How does a nanobody grip a surface where charged and nonpolar side chains lie close together? This site on an HTH hxlR-type domain-containing protein combines polar helices, several arginines and a proline-rich loop flanked by strands. Covering nonpolar groups generally pays, while burying a charge costs energy unless it finds a partner.

Target sequence: MPNLTLVAPAEDEVRLVVRPGKWTLTVVMLLRGETQRFNELRRQAKGISQKTLTTTLRELERDGFVSRTMYATIPPRVDYELTPLGREFLALADSWRGFAAQNRRQIESARRHYDQSGGETAVRLVHP

Starting nanobody: EVQLVESGGGLVQPGGSLTLSCAASGFTVSYYFMAWYRQAPGKKRELVAGVDLADYTYYMDSVKGRFTISRDNAKNSVYLQMNSLRAEDTAVYYCAAVDDLPLDAEYWGQGTLVTVSS

Predicted starting complex, target first:
């Protein structure tokens, strides 16, 4: 039986092209059902600043998860909605929330342990 | 009290430039969809340019590349830079502020006349 150890694979790693911010999942979830206007999203995402909502929507649009439609009427209207790709992202967001909810106590316990020691008791030492 | 006051209209030759200003009081321009509309004699009022709450800008096709809308939050004002003016740009230009909550809350200025002729 050979015990060959091969060199690590490709020199390039696939980098994550999507890095959710604090409000990314919240905004995506608010768009689950129907189109929303900017101030509808801001009101429902309690505590979000206008600048943060702007940045979040721009990133979602840039990544192809959200589309924006402007109606040149009197008055004008701008609607936001999820794209089909955005709905795939929503499914991933739901899975992330599920993981967090299922493991909340374990995660909180690990955080408390780390915070109590400043990280010293969390380090695993390996002796020769 | 909410007020929108336009200024900067006038007579200009084709190919010329004007800057329209809209000074707002009684509300903060960054919280509204701010827009310029125009109305030529005998025609319907039409959206010329807008800047939304997310700072996206919008332009009607006939003015793209010639007109620029901007918002100056420090001066609580909105501007329309109009370059390469044409006779068909002759109209009364109105500044508007639209409150996305509730829908259809809107405020209008008095209008400023722009005339493009030789």
């Amino acid at each position: 039986m050979p015990n060959l150890t091969l060199v690590a694979p490709a020199e390039d790693e696939v980098r994550l092209v999507v890095r959710p911010g604090k409000w990314t999942l919240t905004v995506v979830m608010l768009l689950r059902g129907e189109t929303q206007r900017f101030n509808e999203l801001r009101r429902q995402a309690k505590g979000i600043s206008q600048k943060t909502l702007t940045t979040t929507l721009r990133e979602l649009e840039r990544d192809g998860f959200v589309s924006r439609t402007m109606y040149a009427t009197i008055p004008p209207r701008v609607d936001y909605e999820l794209t089909p790709l955005g709905r795939e992202f929503l499914a991933l967001a739901d899975s992330w929330r599920g993981f967090a909810a299922q493991n909340r106590r374990q995660i909180e316990s690990a955080r408390r342990h780390y915070d109590q020691s400043g990280g010293e008791t969390a380090v695993r030492l390996v002796h020769p | 009290e909410v007020q929108l006051v336009e200024s900067g209209g006038g007579l200009v030759q084709p190919g010329g430039s004007l800057t329209l200003s809209c000074a707002a009081s009684g509300f903060t321009v960054s919280y509204y969809f701010m827009a310029w509309y125009r109305q030529a004699p005998g025609k319907k009022r039409e959206l010329v340019a807008g800047v939304d709450l997310a700072d996206y800008t919008y332009y009607m096709d006939s003015v793209k590349g010639r007109f620029t809308i901007s918002r100056d939050n420090a001066k609580n004002s909105v501007y329309l830079q109009m370059n390469s003016l044409r006779a068909e740009d002759t109209a009364v230009y109105y500044c508007a502020a639209v409150d996305d909550l509730p829908l259809d809350a809107e405020y209008w200025g008095q209008g400023t006349l722009v005339t493009v002729s030789s």

All structures and outcomes here are model predictions, untested by experiment. Each round makes swaps in the binder and is compared with the template, the best design so far.

## Round 1: Y56K/D99G

Binder Y56, in CDR2, lies against target R58 and R68 and hydrogen-bonds to target E61, while D99 in CDR3 grazes target N39. The pair comes out behind in the prediction and is dropped. No reliable pose emerges. Lysine may be repelled by the arginines, but the two swaps cannot be judged separately.

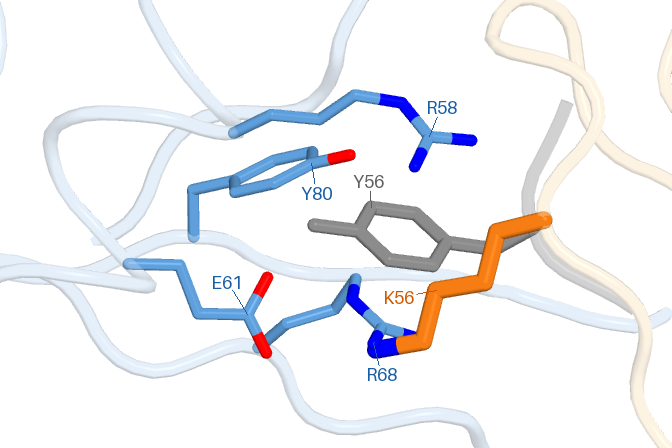
Y56K laid onto the template's pose near target R58, E61 and R68, with the old side chain gray, the new one orange and target residues blue. The close-ups each come from a single predicted structure, whose polar contacts are dashed; only those that persist from model to model count as bonds in the text.

## Round 2: Y31G

In CDR1, Y31 rests against target Q50. Predicted affinity rises with glycine, and this variant becomes the template. G31 only brushes target N39 and Q50, while binder L101 gains contact with target E40. Removing the ring may let the neighboring loops settle more comfortably.

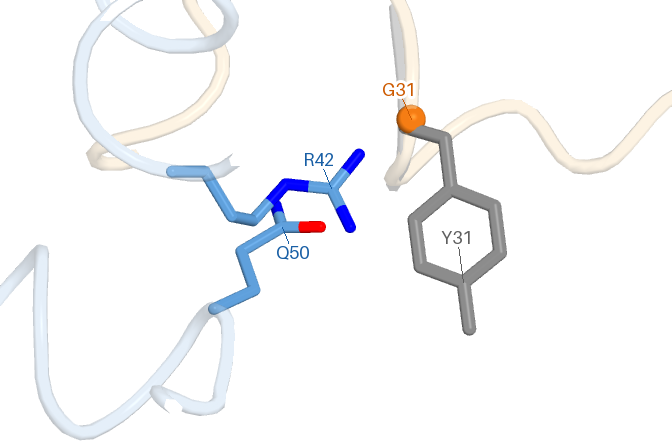
Y31G beside target R42 and Q50.

## Round 3: Y56G/E106D

Binder Y56 still meets target R58, E61 and R68, and E106 in CDR3 touches target P75. The result is a large predicted loss, so the template stands. The variant cannot be placed with confidence. Losing the tyrosine's packing and hydrogen bond is a plausible cause, though E106D may contribute.

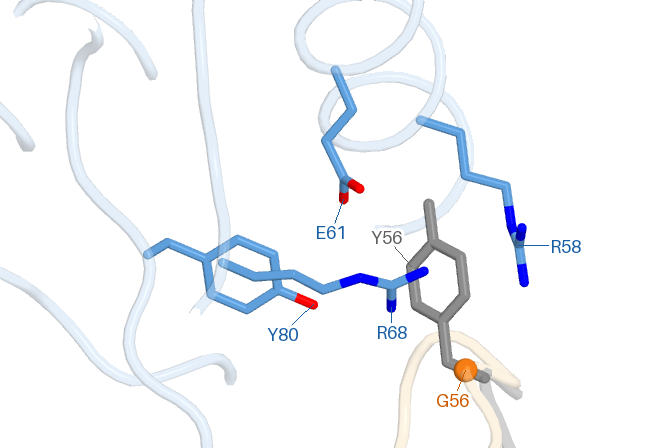
Y56G among target R58, E61 and R68.

## Round 4: E106L

Here the binder glutamate lying against target P75 becomes leucine. The swap is predicted to be advantageous and is carried forward. L106 keeps that contact and binder D104 also meets the proline, while binder L101 leaves target N39 and E40. The benefit may reflect a shift in CDR3 more than a need for leucine itself.

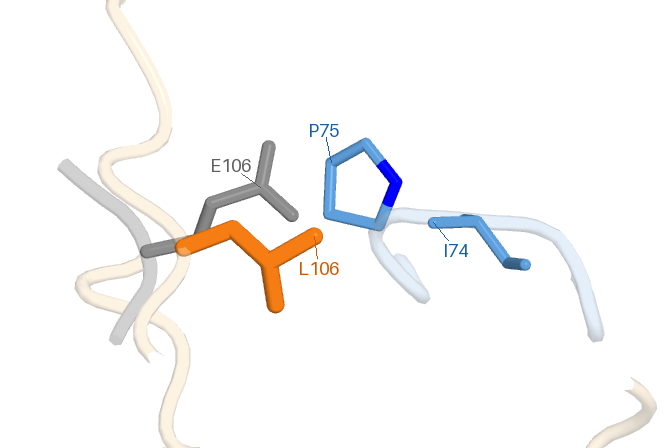
E106L next to target I74 and P75.

## Round 5: Y58Q

Y58 in CDR2 hydrogen-bonds to target R68 and lies against target R68, M70 and V78. With glutamine, predicted affinity falls sharply, and tyrosine stays. Q58 retains only target M70. A new salt bridge from binder D52 to target R68 apparently cannot replace the ring and its hydroxyl.

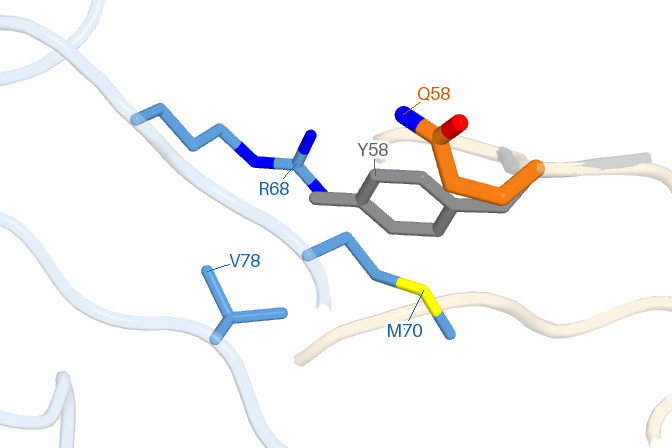
Y58Q with target R68, M70 and V78.

## Round 6: D99R/D100I

Binder D99 skims target N39, while its CDR3 neighbor D100 contacts target R37 and hydrogen-bonds to that same asparagine. The double swap comes out far behind in the prediction and is set aside. R99 finds no stable partner, and I100 touches target R37 without the hydrogen bond. Binder F33 loses target M70, and binder D104 and L106 lose target P75. Making the loop more positive near an arginine probably hurts, although neither swap is isolated.

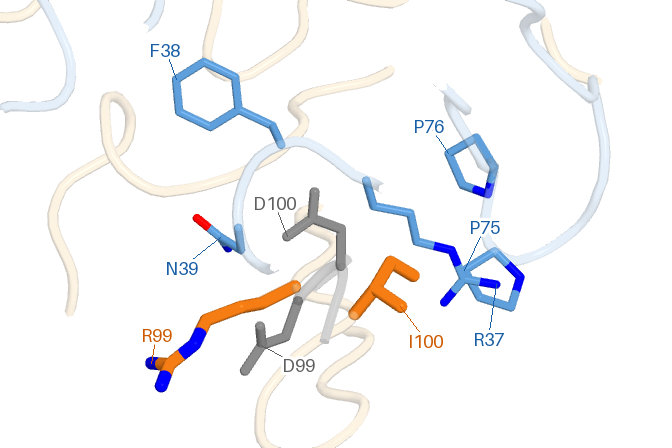
D99R/D100I near target R37, N39 and P75.

## Round 7: Y56P

Proline replaces the binder tyrosine that spans target R58, E61 and R68. This is predicted to be severely damaging, and the template is kept. There is no dependable pose to inspect, but proline lacks both the aromatic ring and the hydroxyl, and it may also distort CDR2.

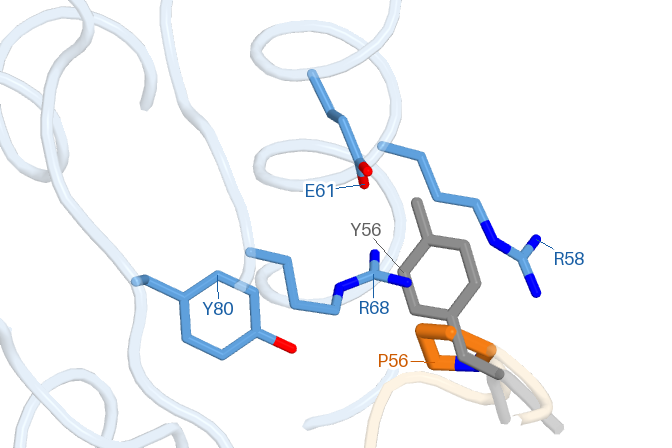
Y56P beside target R58, E61 and R68.

## Round 8: D100Y

Binder D100, which touches target R37 and hydrogen-bonds to target N39, now changes alone. A large predicted loss follows, so aspartate remains. Y100 trades those partners for a hydrogen bond to the backbone of target P76. Binder L101 regains target N39, and binder D104 loses target P75. A bulky, neutral ring seems a poor substitute for a small acid here.

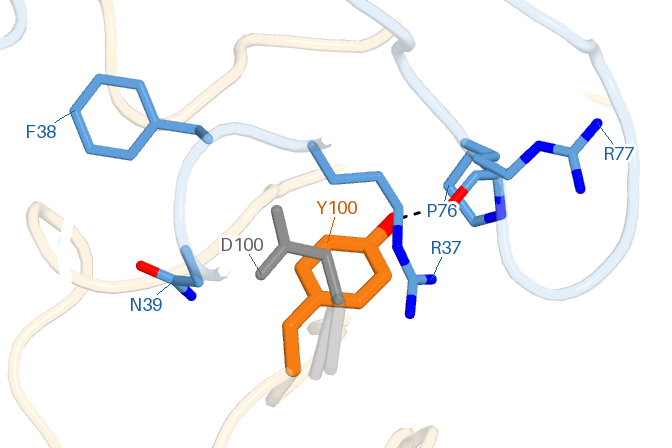
D100Y with target R37, N39 and P76.

## Round 9: F33I/D104P

F33 in CDR1 covers target M70, P76 and V78. D104 in CDR3 forms a salt bridge with target R37 and touches target P75. Together the swaps give a predicted gain and become the new template. I33 sits against target P76 and R77, and P104 keeps target P75 without the salt bridge. Binder D99 adds a backbone hydrogen bond with target N39, and binder L101 reaches target N39 and R43. Isoleucine may fit better and proline may steady CDR3, but this round cannot divide the credit.

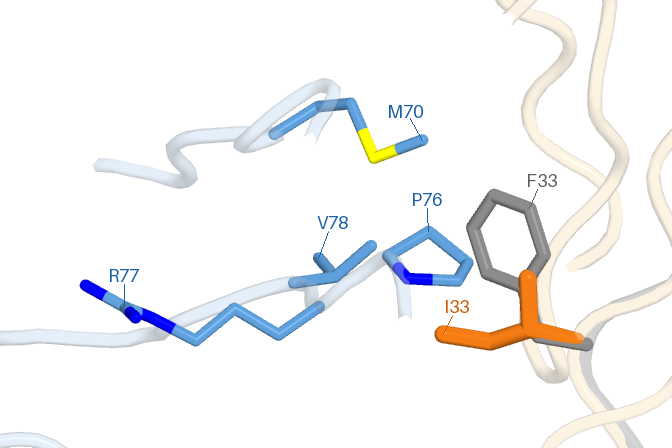
F33I among target M70, P76, R77 and V78.

## Round 10: Y58F

Binder Y58 hydrogen-bonds to target R68 and rests on target M70 and V78; phenylalanine removes just its hydroxyl. Predicted affinity falls, and the swap is not kept. F58 contacts only target M70, which suggests that the hydroxyl both binds the arginine and positions the ring.

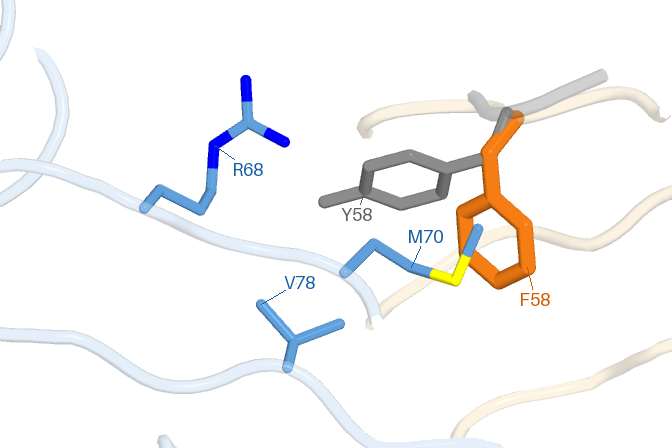
Y58F near target R68, M70 and V78.

## Round 11: L106E

Binder L106, against target P75, returns to glutamate. The swap is predicted to be tolerated, with little change, and the template keeps leucine. E106 still touches the proline, though binder P104 no longer does. Leucine's earlier advantage thus appears to depend on the surrounding sequence.

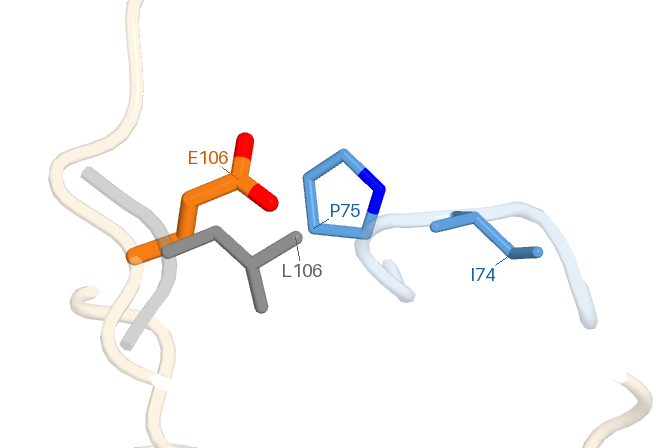
L106E beside target I74 and P75.

## Round 12: I33L

Binder I33, which contacts target P76 and R77, becomes its isomer leucine. The two come out about level in the prediction, and isoleucine stays. L33 holds the same partners and adds target V78. Either aliphatic shape seems to fit, and an extra contact need not bring a benefit.

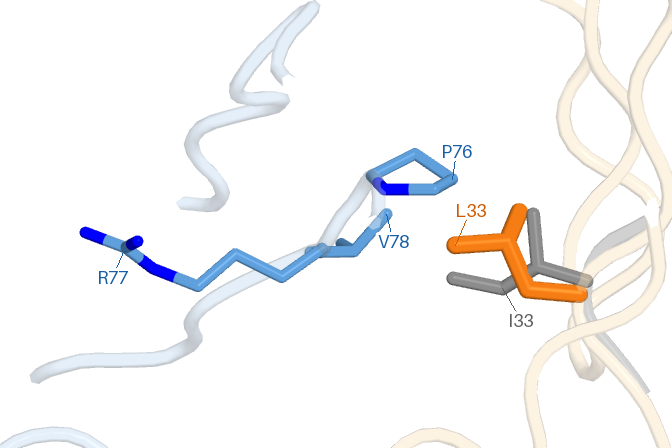
I33L with target P76, R77 and V78.

## Round 13: D100K

In this template, binder D100 makes a salt bridge with target R37. Reversing its charge is predicted to be highly damaging, and the template is unchanged. No trustworthy pose results, but repulsion between lysine and arginine is a reasonable inference.

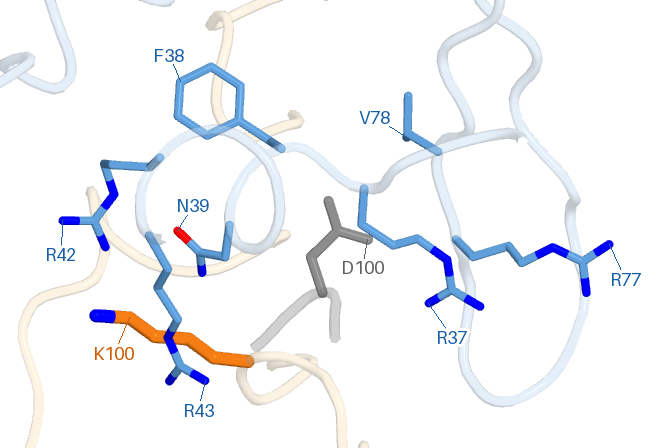
D100K laid onto the template's pose near target R37, N39 and R43.

## Round 14: D100T

Threonine, small and polar but neutral, replaces the binder aspartate paired with target R37. Predicted affinity falls steeply, so D100 is retained. The binding geometry is uncertain. Since tyrosine, lysine and threonine all fare badly, loss of the negative charge is the likeliest common cause.

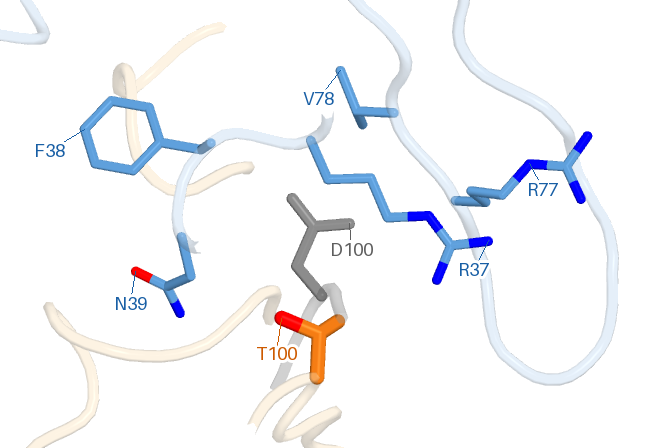
D100T next to target R37, F38 and N39.

## Round 15: I33F

Binder I33, lying on target P76 and R77, reverts to phenylalanine with binder P104 still present. The reversion comes out behind in the prediction and is discarded. F33 regains target M70 and V78 but gives up target R77, and binder L101 loses target R43. This isolates a contribution from position 33, where an aromatic ring may be too bulky for the best fit.

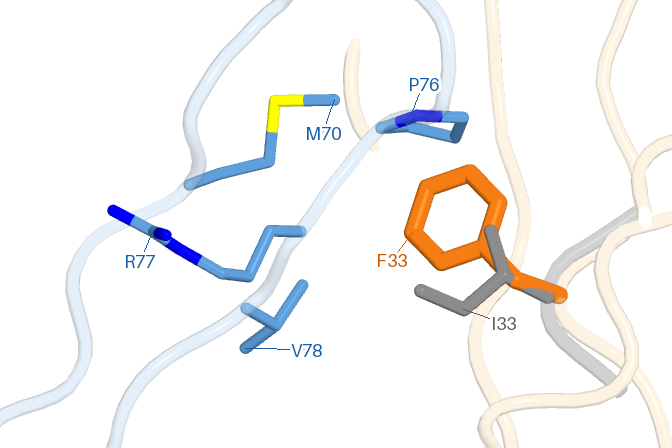
I33F among target M70, P76, R77 and V78.

## Round 16: L53R

L53 in CDR2 leans on target F38 and makes a backbone hydrogen bond with target Q50. Arginine brings a large predicted loss, and leucine stays. The model settles on no convincing pose. A long, charged side chain probably suits the nonpolar face of the phenylalanine poorly.

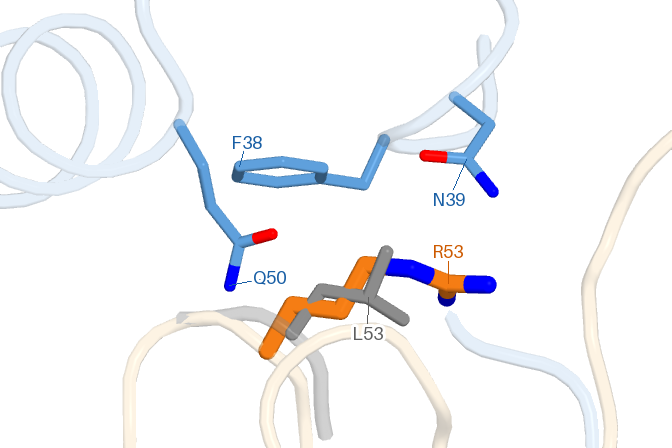
L53R beside target F38, N39 and Q50.

## What this target wants

The best design overall is the template from round 9, carrying Y31G/F33I/D104P/E106L. It comes out far ahead of the start in the prediction, and its interface is modelled with moderate confidence.

Final nanobody: EVQLVESGGGLVQPGGSLTLSCAASGFTVSGYIMAWYRQAPGKKRELVAGVDLADYTYYMDSVKGRFTISRDNAKNSVYLQMNSLRAEDTAVYYCAAVDDLPLPALYWGQGTLVTVSS

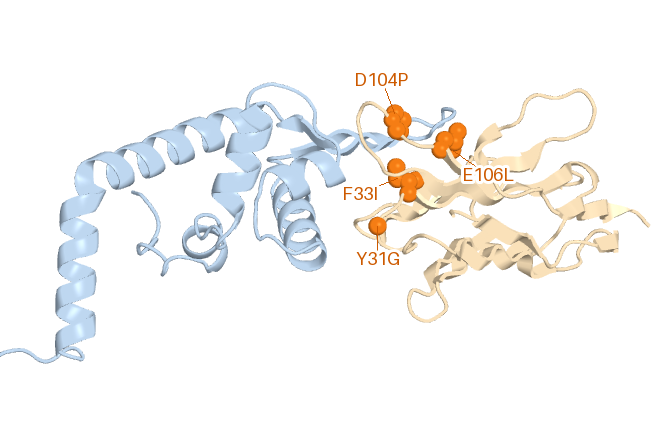
The final complex, with the target pale blue, the binder pale orange and Y31G/F33I/D104P/E106L as orange spheres.

The predictions favor a binder that meets the target's arginines with an acid and with tyrosines. Binder D100 pairs with target R37, binder Y56 lies along target R58 and R68 while bonding to E61, and binder Y58 offers its hydroxyl to target R68 and its ring to M70 and V78. Nonpolar binder L53 covers target F38.

Around the target's proline-rich loop, the predictions prefer isoleucine or leucine at binder position 33 and, in the final sequence, accept leucine or glutamate at 106. Glycine is favored over tyrosine at binder position 31, whereas P104 is never assessed alone. Framework residues Y37, R45 and W108 surround target I74, but no swap probes them.

The changes to avoid, by these predictions, are removing the acid at binder position 100, giving up either tyrosine at 56 or 58, placing arginine at 53 and restoring phenylalanine at 33.